Design review of a minibinder against a HIT domain-containing protein

An arginine on a helix near the C-terminus was the most distinctive residue of the site, offering both a positive charge and a long aliphatic stem. The target was a HIT domain-containing protein from Betaproteobacteria, and the binder was a 63-residue minibinder. All structures and binding effects described here were computed, and none was measured.

Target sequence: MTTVTGCPLCETPGGRLVFEGAKLRVVHAQEEGFPAFYRVVWQDHAAEFSDLDAADRVLCMEAVVRVEQCLRDALAPTKLNIAALGNMVAHLHWHVIARFDWDSHFPGSVWAAVQRTAPAERVAAVQALLPQAEADMVRRLATLA

Starting binder sequence: RVRLIAKIKFRKNGEDIDAYVFYFGDDDDDDDVPYDYAVWVGNKAYLFETRDEMIAFLKELLR

Predicted complex (target, then binder):
Amino acid sequence: MTTVTGCPLCETPGGRLVFEGAKLRVVHAQEEGFPAFYRVVWQDHAAEFSDLDAADRVLCMEAVVRVEQCLRDALAPTKLNIAALGNMVAHLHWHVIARFDWDSHFPGSVWAAVQRTAPAERVAAVQALLPQAEADMVRRLATLA
Amino acid sequence: RVRLIAKIKFRKNGEDIDAYVFYFGDDDDDDDVPYDYAVWVGNKAYLFETRDEMIAFLKELLR
């Protein structure tokens, strides 16, 4: 529907597609050291969250919650981070990121200073659980949109 | 609760491929979600309401 030329989230999925709905999609973002880094991307180009009507805001946040729950259930992370920033890409999207106290940035945000090298075996162990998390995401999101 | 009920390794086009079979049917809180089974293969999840539908998909996949 609404698109903006040159917007990477209008022109590409914005990562590996996990779920595609009518109003939103969920993608896996390839971020080194963060194997469970997901985005809930609104399909139409919306600049700000308040540009959505009330029903769409609820739909968007419910999708975010379901992605978070799937990551909690499958990965037992130290924390989930949920953020919408938009300074680099204005198209409305929400990061949903499983954080571990061993990851390279903990307790800082993924955009802060590096604190350590994340152990490769722990990253690989999380990667091995992503099929389970993603199957659950597709299932839980199927009735939403 | 998601349960892994099978991991299937097979060859297709000279590549080793893993398919993961999941069962969701024990989750009382998700009674409104009709899918009890999933197959994750090729970085994609396929949903099925019944075991028979899921088995039919696997047969085609492994053909």
């Amino acid at each position: 529907m609404t698109t903006v030329t040159g917007c990477p989230l209008c022109e590409t999925p914005g990562g590996r597609l996990v779920f595609e709905g009518a109003k939103l999609r969920v993608v896996h973002a390839q971020e080194e050291g963060f194997p469970a880094f997901y985005r809930v991307v609104w399909q139409d180009h919306a600049a700000e969250f308040s540009d959505l009507d009330a029903a769409d805001r609820v739909l968007c946040m419910e999708a975010v919650v379901r992605v978070e729950q799937c990551l909690r259930d499958a990965l037992a992370p130290t924390k989930l981070n949920i953020a919408a920033l938009g300074n680099m890409v204005a198209h409305l999207h929400w990061h949903v990121i499983a954080r571990f106290d061993w990851d390279s940035h903990f307790p800082g945000s993924v955009w802060a200073a590096v604190q350590r090298t994340a152990p490769a075996e722990r990253v690989a162990a999380v990667q091995a659980l992503l099929p389970q998390a993603e199957a659950d995401m597709v299932r839980r999101l199927a009735t939403l949109a | 609760r998601v349960r892994l009920i099978a991991k299937i390794k097979f060859r297709k086009n000279g590549e080793d491929i893993d398919a993961y079979v999941f069962y969701f049917g024990d989750d009382d809180d998700d009674d409104d979600v009709p899918y009890d089974y999933a197959v994750w293969v090729g970085n994609k999840a396929y949903l099925f309401e019944t075991r028979d539908e899921m088995i039919a998909f696997l047969k085609e996949l492994l053909r």

In the starting model that arginine, Arg139, formed a salt bridge with the binder's Asp27 and touched its Phe24, Val33 and Leu47. The same helix presented nonpolar Pro131, Ala135 and Val138 to the binder's sheet, while Arg16, on a target strand, met a binder loop. Each round mutated the parent sequence, meaning the best design up to that point, and was judged against it.

Round 1. The binder received leucine in place of Asn43, a loop residue resting on the target's Arg16, and glutamate in place of Ala45, which faced the target's Ala135 and Val138 from strand 4. Predicted binding was much weaker, and the parent sequence was kept. No reliable complex emerged. Burying a charge against two nonpolar residues was a plausible cause, although the leucine may have contributed.

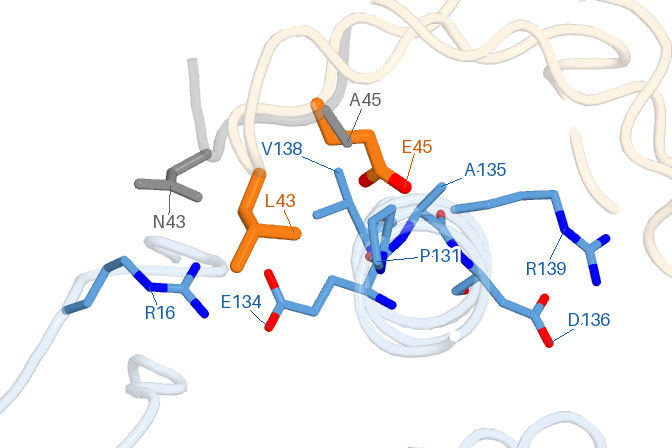
Leucine in place of Asn43 and glutamate in place of Ala45, overlaid on the parent pose near target Arg16, Ala135 and Val138, with old side chains gray, new ones orange and target residues blue. Dashes in these pictures mark polar contacts in a single prediction; some don't hold up in repeat predictions, and the text doesn't count them.

Round 2. Asparagine went in place of Phe22, which covered the target's Pro131, Gln132 and Ala135 from strand 2, and glutamine in place of Val33, a loop residue against the target's Arg139 and Thr143. The pair was computed to be strongly unfavorable and was dropped. The binder could not be placed with confidence, perhaps because a small amide could not cover the surface that the ring had.

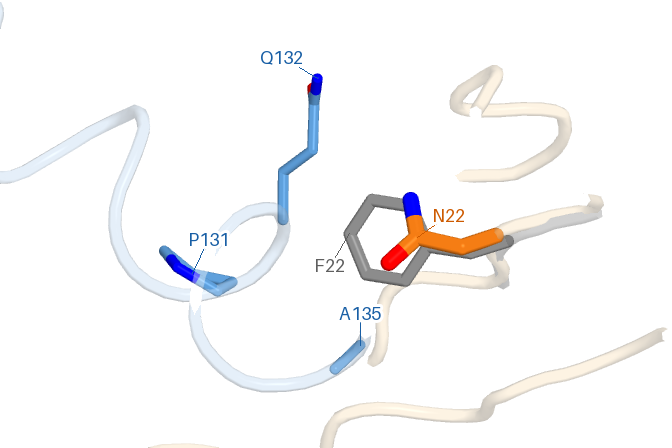
Asparagine in place of Phe22, overlaid on the parent pose beside target Pro131, Gln132 and Ala135.

Round 3. This round put alanine in place of Pro34, a loop residue that only grazed the target's Thr143, and isoleucine in place of Leu47, which lay on strand 4 against the target's Val138 and Arg139. Predicted binding fell sharply, so neither was retained. The bound arrangement was uncertain. Isoleucine branches closer to the backbone and may have fitted poorly, or losing proline may have loosened the loop.

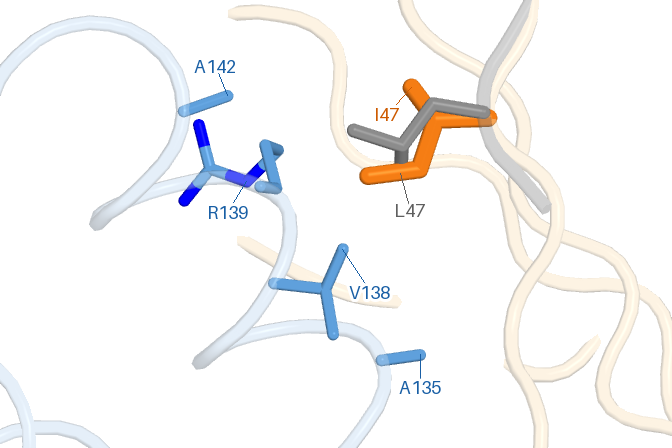
Isoleucine in place of Leu47, superimposed on the parent pose near target Val138 and Arg139.

Round 4. Tyrosine in place of Val33 and glutamate in place of Leu47 changed two neighbors of the target's Arg139, which also touched its Thr143 and Val138, respectively. The combination was computed to be highly unfavorable and was set aside. There was no dependable model of the complex. Glutamate can pair with arginine, but here it would probably also have pressed a charge against Val138, and the bulky tyrosine was a second suspect.

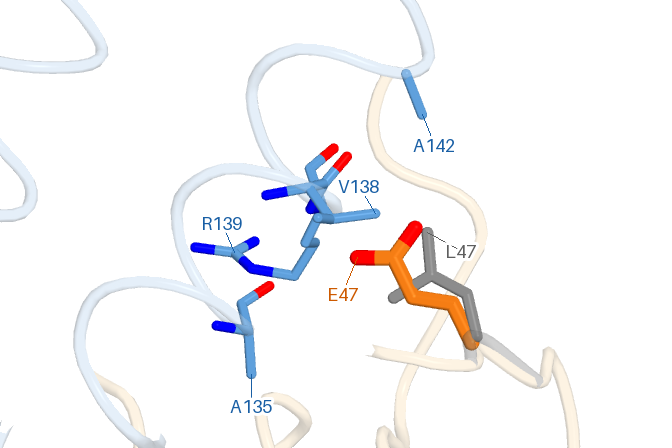
Glutamate in place of Leu47, overlaid on the parent pose with target Ala135, Val138, Arg139 and Ala142.

Round 5. The only mutation was isoleucine in place of Val2, which sat near the binder's N-terminus against the target's Gln132 and Asp136. Predicted binding was weaker, and valine stayed. Isoleucine touched the same residues, and the binder's Phe24 gained contact with Asp136, so the contacts did not explain the decline.

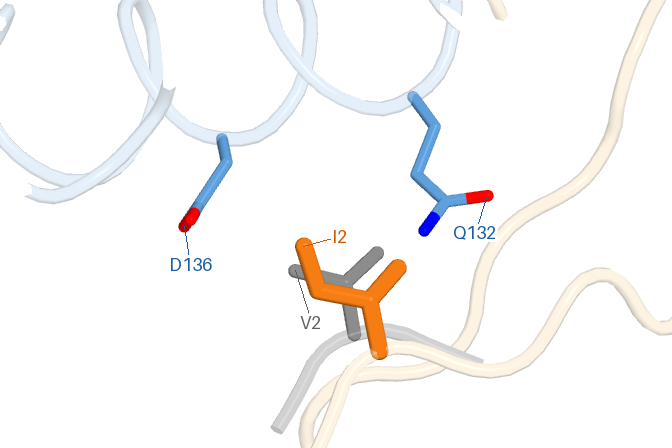
Isoleucine in place of Val2, beside target Gln132 and Asp136.

Round 6. Tyrosine was tried in place of Phe22, the ring over the target's Pro131, Gln132 and Ala135, along with methionine in place of Tyr35, a loop residue on the target's Ala142. The variant had far weaker predicted binding and was discarded. Its position on the target was unresolved. The added hydroxyl may have lacked room, or methionine may have been a poor substitute for the loop's ring.

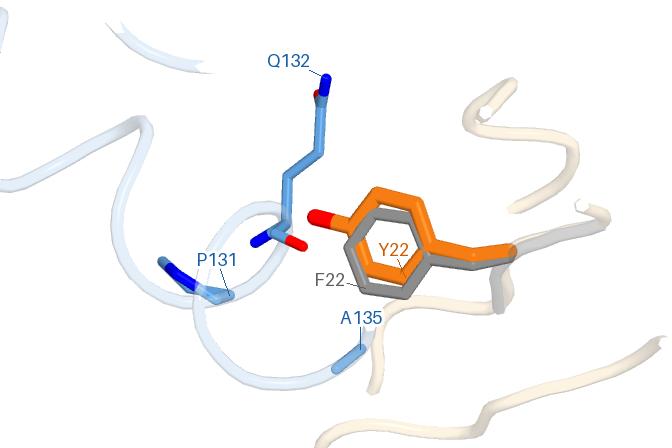
Tyrosine in place of Phe22, superimposed on the parent pose with target Pro131, Gln132 and Ala135.

Round 7. Two loop positions changed, with proline in place of Gly25, which had no lasting contact with the target, and glycine in place of Asn43, which leaned on the target's Arg16. Together they were computed to be favorable, and both entered the parent sequence. Gly43 made a backbone hydrogen bond to Arg16, Pro25 stayed clear of the target, and the binder's Val2 lost contact with the target's Asp136. Glycine may have let the backbone turn toward Arg16, while proline may have stiffened its own loop, but neither was tested alone.

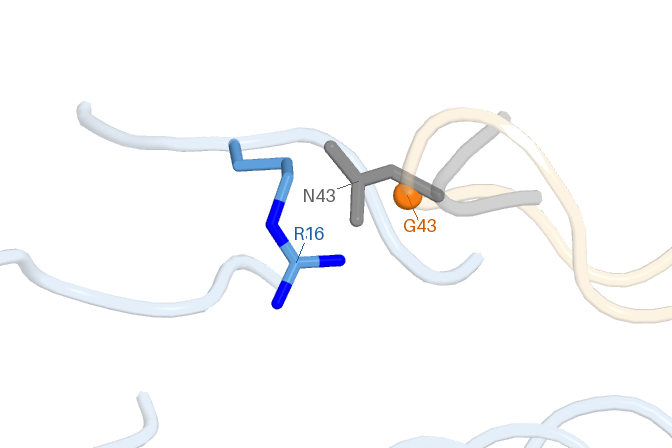
Glycine in place of Asn43, next to target Arg16.

Round 8. Asparagine was introduced in place of Phe24, a strand 2 residue lying across the target's Ala135 and Arg139. This made predicted binding much weaker, and phenylalanine was kept. No trustworthy pose was found. The ring probably shielded the alanine and the arginine's stem in a way that a short polar side chain could not.

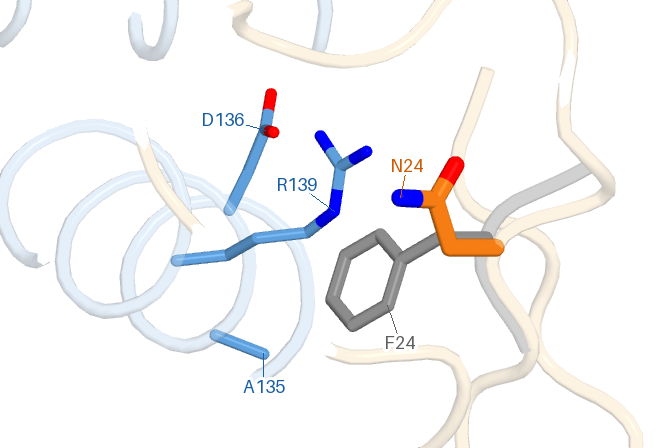
Asparagine in place of Phe24, overlaid on the parent pose near target Ala135, Asp136 and Arg139.

Round 9. Threonine went in place of Asp18, a strand 2 residue with no persistent target contact. The mutation was computed to be very unfavorable and was not carried forward. The binder no longer docked convincingly. Interface contacts offered no explanation, although an effect on the binder's own fold was possible.

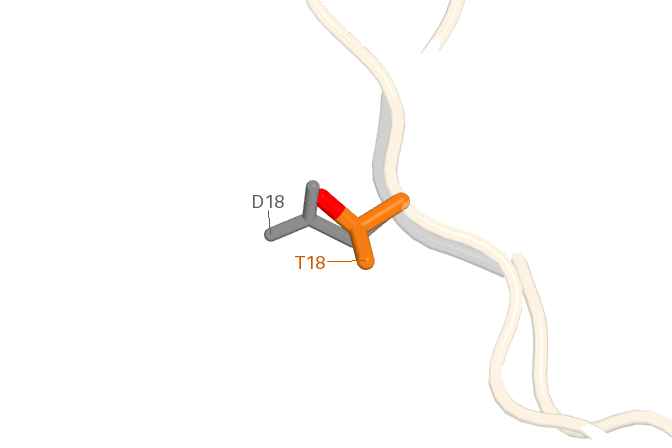
Threonine in place of Asp18, overlaid on the parent pose, with no target residue near enough to be drawn.

Round 10. The binder took asparagine in place of Val33, the loop residue against the target's Arg139 and Thr143. Predicted binding was much stronger, and this variant became the parent sequence. Asn33 kept both contacts and added a hydrogen bond to the backbone of Arg139, while the binder's Val2 regained the target's Asp136. Backbone carbonyls near the end of a helix often lack partners, so a short amide may have supplied one without sacrificing packing.

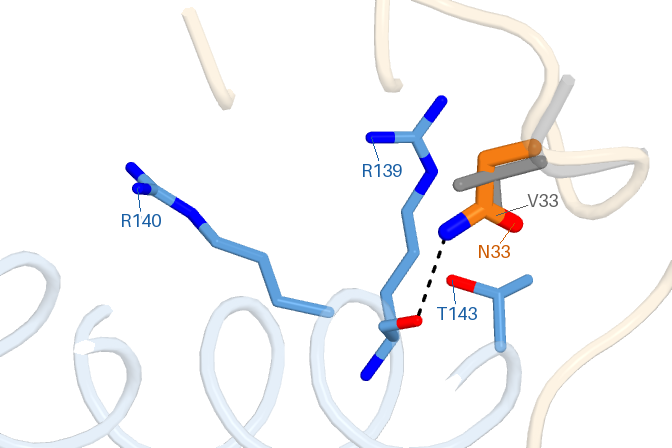
Asparagine in place of Val33, with target Arg139, Arg140 and Thr143.

Round 11. Arginine in place of Phe24, which by then touched the target's Ala135, Asp136 and Arg139, was combined with threonine in place of Ala45, opposite the target's Ala135 and Val138. The computed effect was strongly unfavorable, leaving the parent sequence unchanged. No well-defined complex was obtained. The new arginine may have been repelled by Arg139, and threonine may have crowded the helix, but their effects could not be separated.

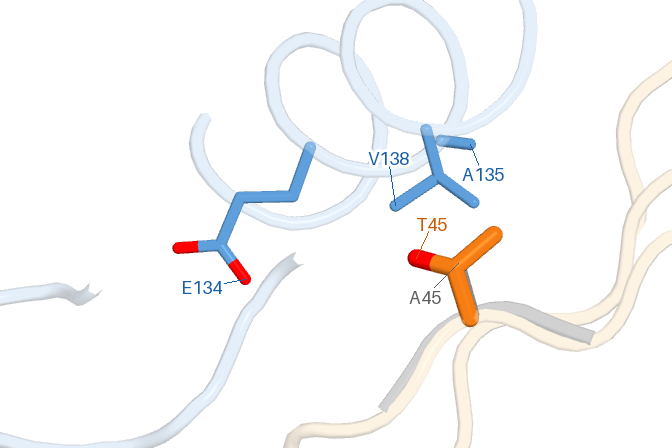
Threonine in place of Ala45, superimposed on the parent pose near target Glu134, Ala135 and Val138.

Round 12. Glutamate went in place of Val2, next to the target's Gln132 and Asp136, and tryptophan in place of Ala45, over its Ala135 and Val138. Predicted binding was far weaker, and both were rejected. Trp45 kept alanine's contacts and reached the target's Glu134, and the binder's Tyr35 picked up Thr143. However, Glu2 only brushed Gln132, the binder's Tyr20 and Trp40 lost their packing against Pro131, and Asn33 lost Thr143. The indole may have wedged the sheet away from the helix, and Asp136 may have repelled the glutamate.

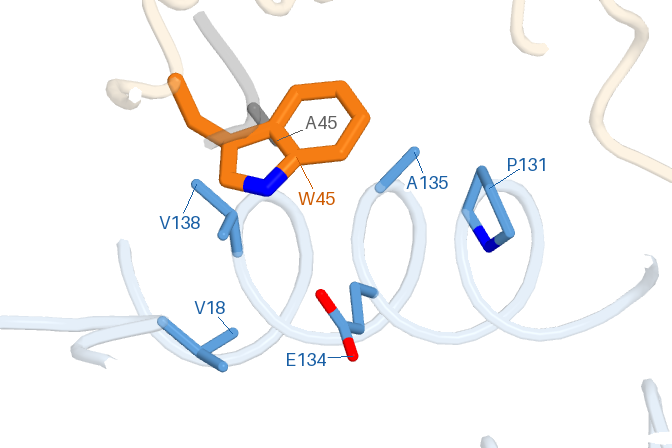
Tryptophan in place of Ala45, among target Pro131, Glu134, Ala135 and Val138.

Round 13. This variant carried lysine in place of Phe24 and proline in place of Leu47, two strand residues that together covered the target's Ala135, Asp136, Val138 and Arg139. It was computed to be highly unfavorable and went no further. The prediction gave no credible placement. Two hydrophobic contacts were probably disrupted at once, and proline, lacking a backbone amide hydrogen, could also have distorted strand 4.

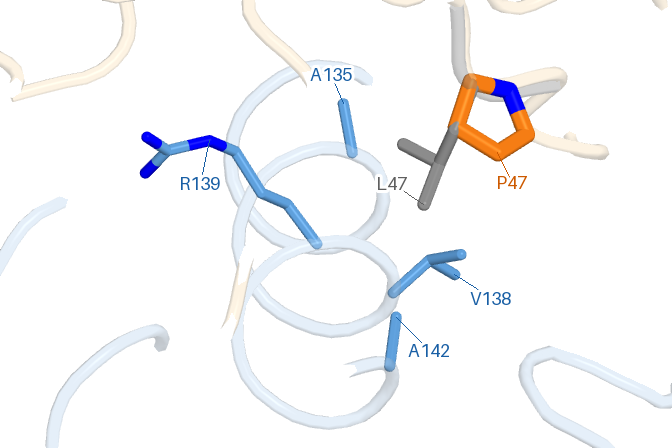
Proline in place of Leu47, overlaid on the parent pose beside target Val138 and Arg139.

Round 14. Proline was put in place of Asp28, in an acidic binder loop where it made no consistent contact with the target. Predicted binding was essentially unchanged, and the parent sequence kept aspartate. Pro28 did not engage the target either, which suggested that this side chain mattered little to the interface.

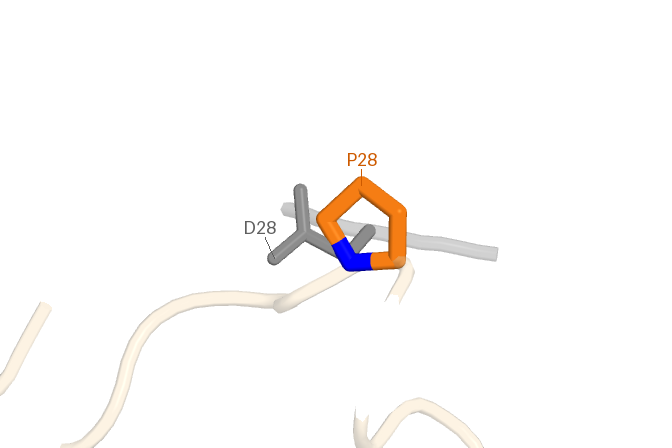
Proline in place of Asp28, with no target residue close enough to show.

Round 15. Aspartate in place of Gly43, whose backbone bonded to the target's Arg16, came with glycine in place of Leu47, the partner of the target's Val138 and Arg139. Much weaker predicted binding ruled the pair out. With no reliable pose, there was no evidence of a salt bridge to Arg16. Removing the leucine side chain probably left a gap, and aspartate may have resisted a loop shape that glycine allowed.

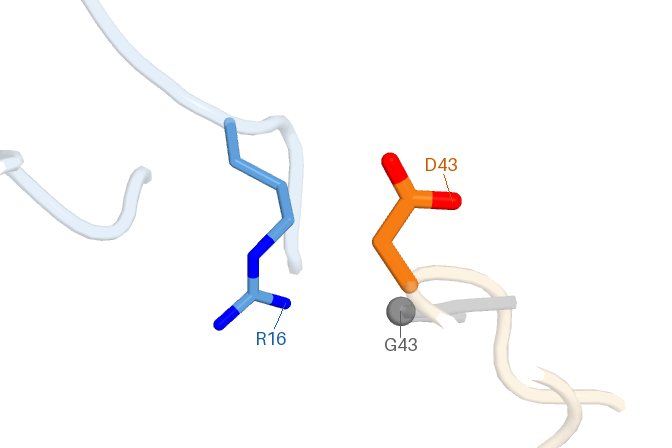
Aspartate in place of Gly43, superimposed on the parent pose next to target Arg16.

Round 16. Aspartate was tested alone in place of Phe24, the ring spanning the target's Ala135, Asp136 and Arg139. It was computed to be strongly unfavorable, and the parent sequence stood. The binding mode could not be established. As with asparagine in round 8, lost nonpolar surface was the likely cause, and any attraction to Arg139 may have been offset by repulsion from Asp136.

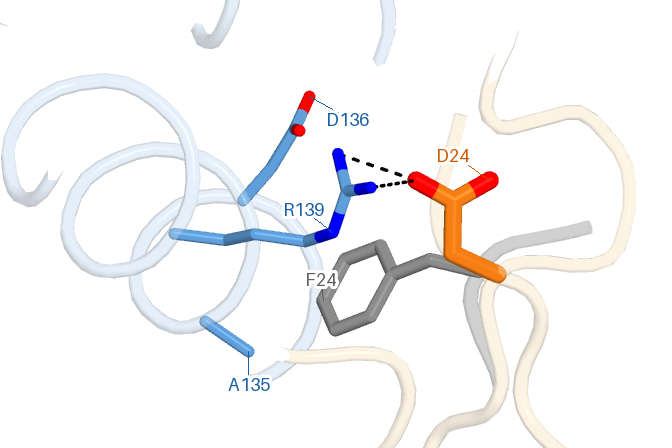
Aspartate in place of Phe24, with target Ala135, Asp136 and Arg139.

Round 17. Aspartate went in place of Asn33, which lay against the target's Arg139 and Thr143 and hydrogen-bonded to the Arg139 backbone. Predicted binding weakened, so asparagine remained. Asp33 kept the packing and formed a salt bridge with Arg139, but the hydrogen bond disappeared. The binder's Tyr35 also lost its backbone hydrogen bond to Arg139 and its contact with Ala142, and Phe24 lost Asp136. Charged aspartate cannot donate a side-chain hydrogen bond as asparagine can, and the salt bridge apparently did not make up for these losses.

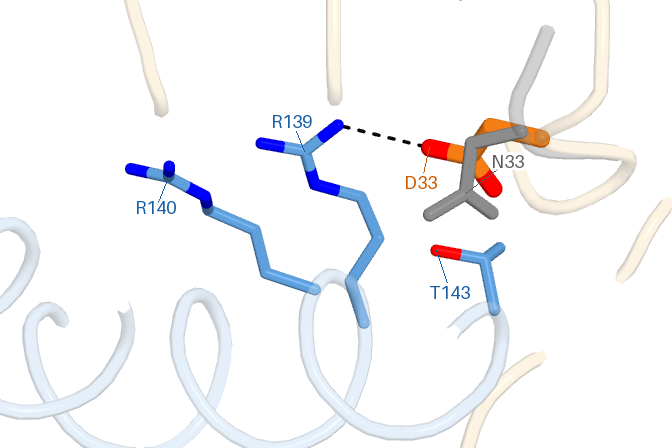
Aspartate in place of Asn33, beside target Arg139, Arg140 and Thr143.

Round 18. Tryptophan in place of Asp31, a loop residue without a regular target partner, accompanied aspartate in place of Leu47, which rested on the target's Val138 and Arg139. The two were computed to be very unfavorable and were not adopted. No convincing complex was modelled. A carboxylate beside Val138 was a likely liability, although the tryptophan could also have disturbed its loop.

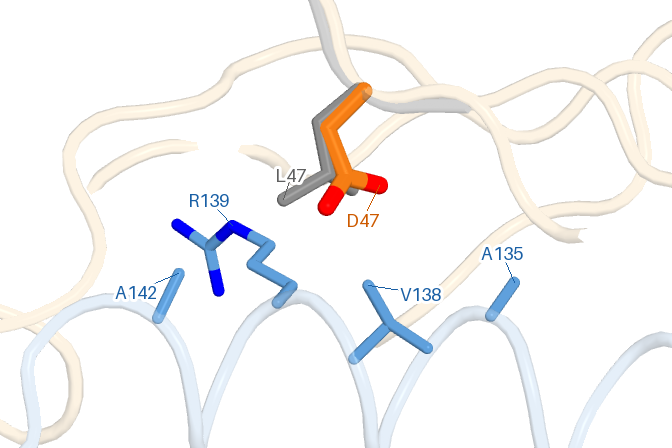
Aspartate in place of Leu47, overlaid on the parent pose with target Ala135, Val138, Arg139 and Ala142.

The best design overall came from round 10 and carried proline in place of Gly25, asparagine in place of Val33 and glycine in place of Asn43. Its predicted binding was much stronger than that of the starting design, and its interface was modelled with confidence.

Final binder sequence: RVRLIAKIKFRKNGEDIDAYVFYFPDDDDDDDNPYDYAVWVGGKAYLFETRDEMIAFLKELLR

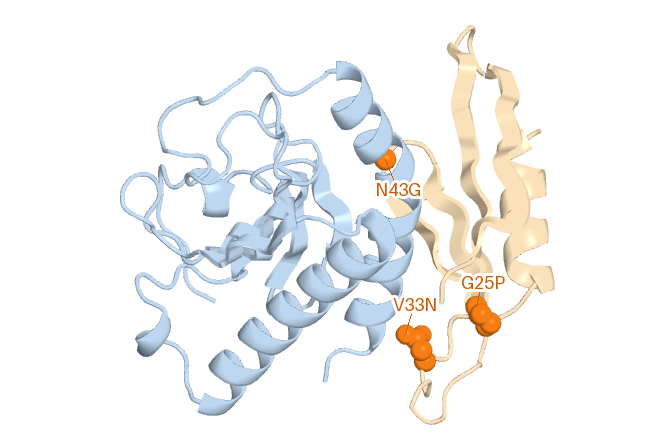
The whole final complex, with the target pale blue, the binder pale orange and the side chains that differ from the start as orange spheres.

Against this target, the predictions favored a largely nonpolar sheet laid along the helix. The binder's aromatic Tyr20, Phe22 and Trp40 gathered around the target's Pro131, with Trp40 also hydrogen-bonding to Glu134. The binder's Phe24, small Ala45 and aliphatic Leu47 covered Ala135, Val138 and Arg139. The case for a hydrophobic ring was clearest at position 24, where single mutations isolated the effect, whereas positions 22, 45 and 47 were changed only in pairs. At the edge, valine was preferred to isoleucine at position 2.

In the binder's loops, the predictions favored hydrogen bonds involving backbone atoms: a neutral amide at position 33 reaching the target's Arg139 backbone, the Tyr35 backbone bonding to the same arginine, and, less certainly, glycine at position 43 meeting Arg16. They argued against charged or small polar residues on the sheet's contact face, against bulk at position 45, and against assuming that a residue outside the interface, such as Asp18, was free to change. Pairing Arg139 with an acid brought no predicted gain, and even the initial salt bridge from the binder's Asp27 was absent from the final interface. In these models the arginine was best met by nonpolar packing along its side chain and a hydrogen bond to its backbone.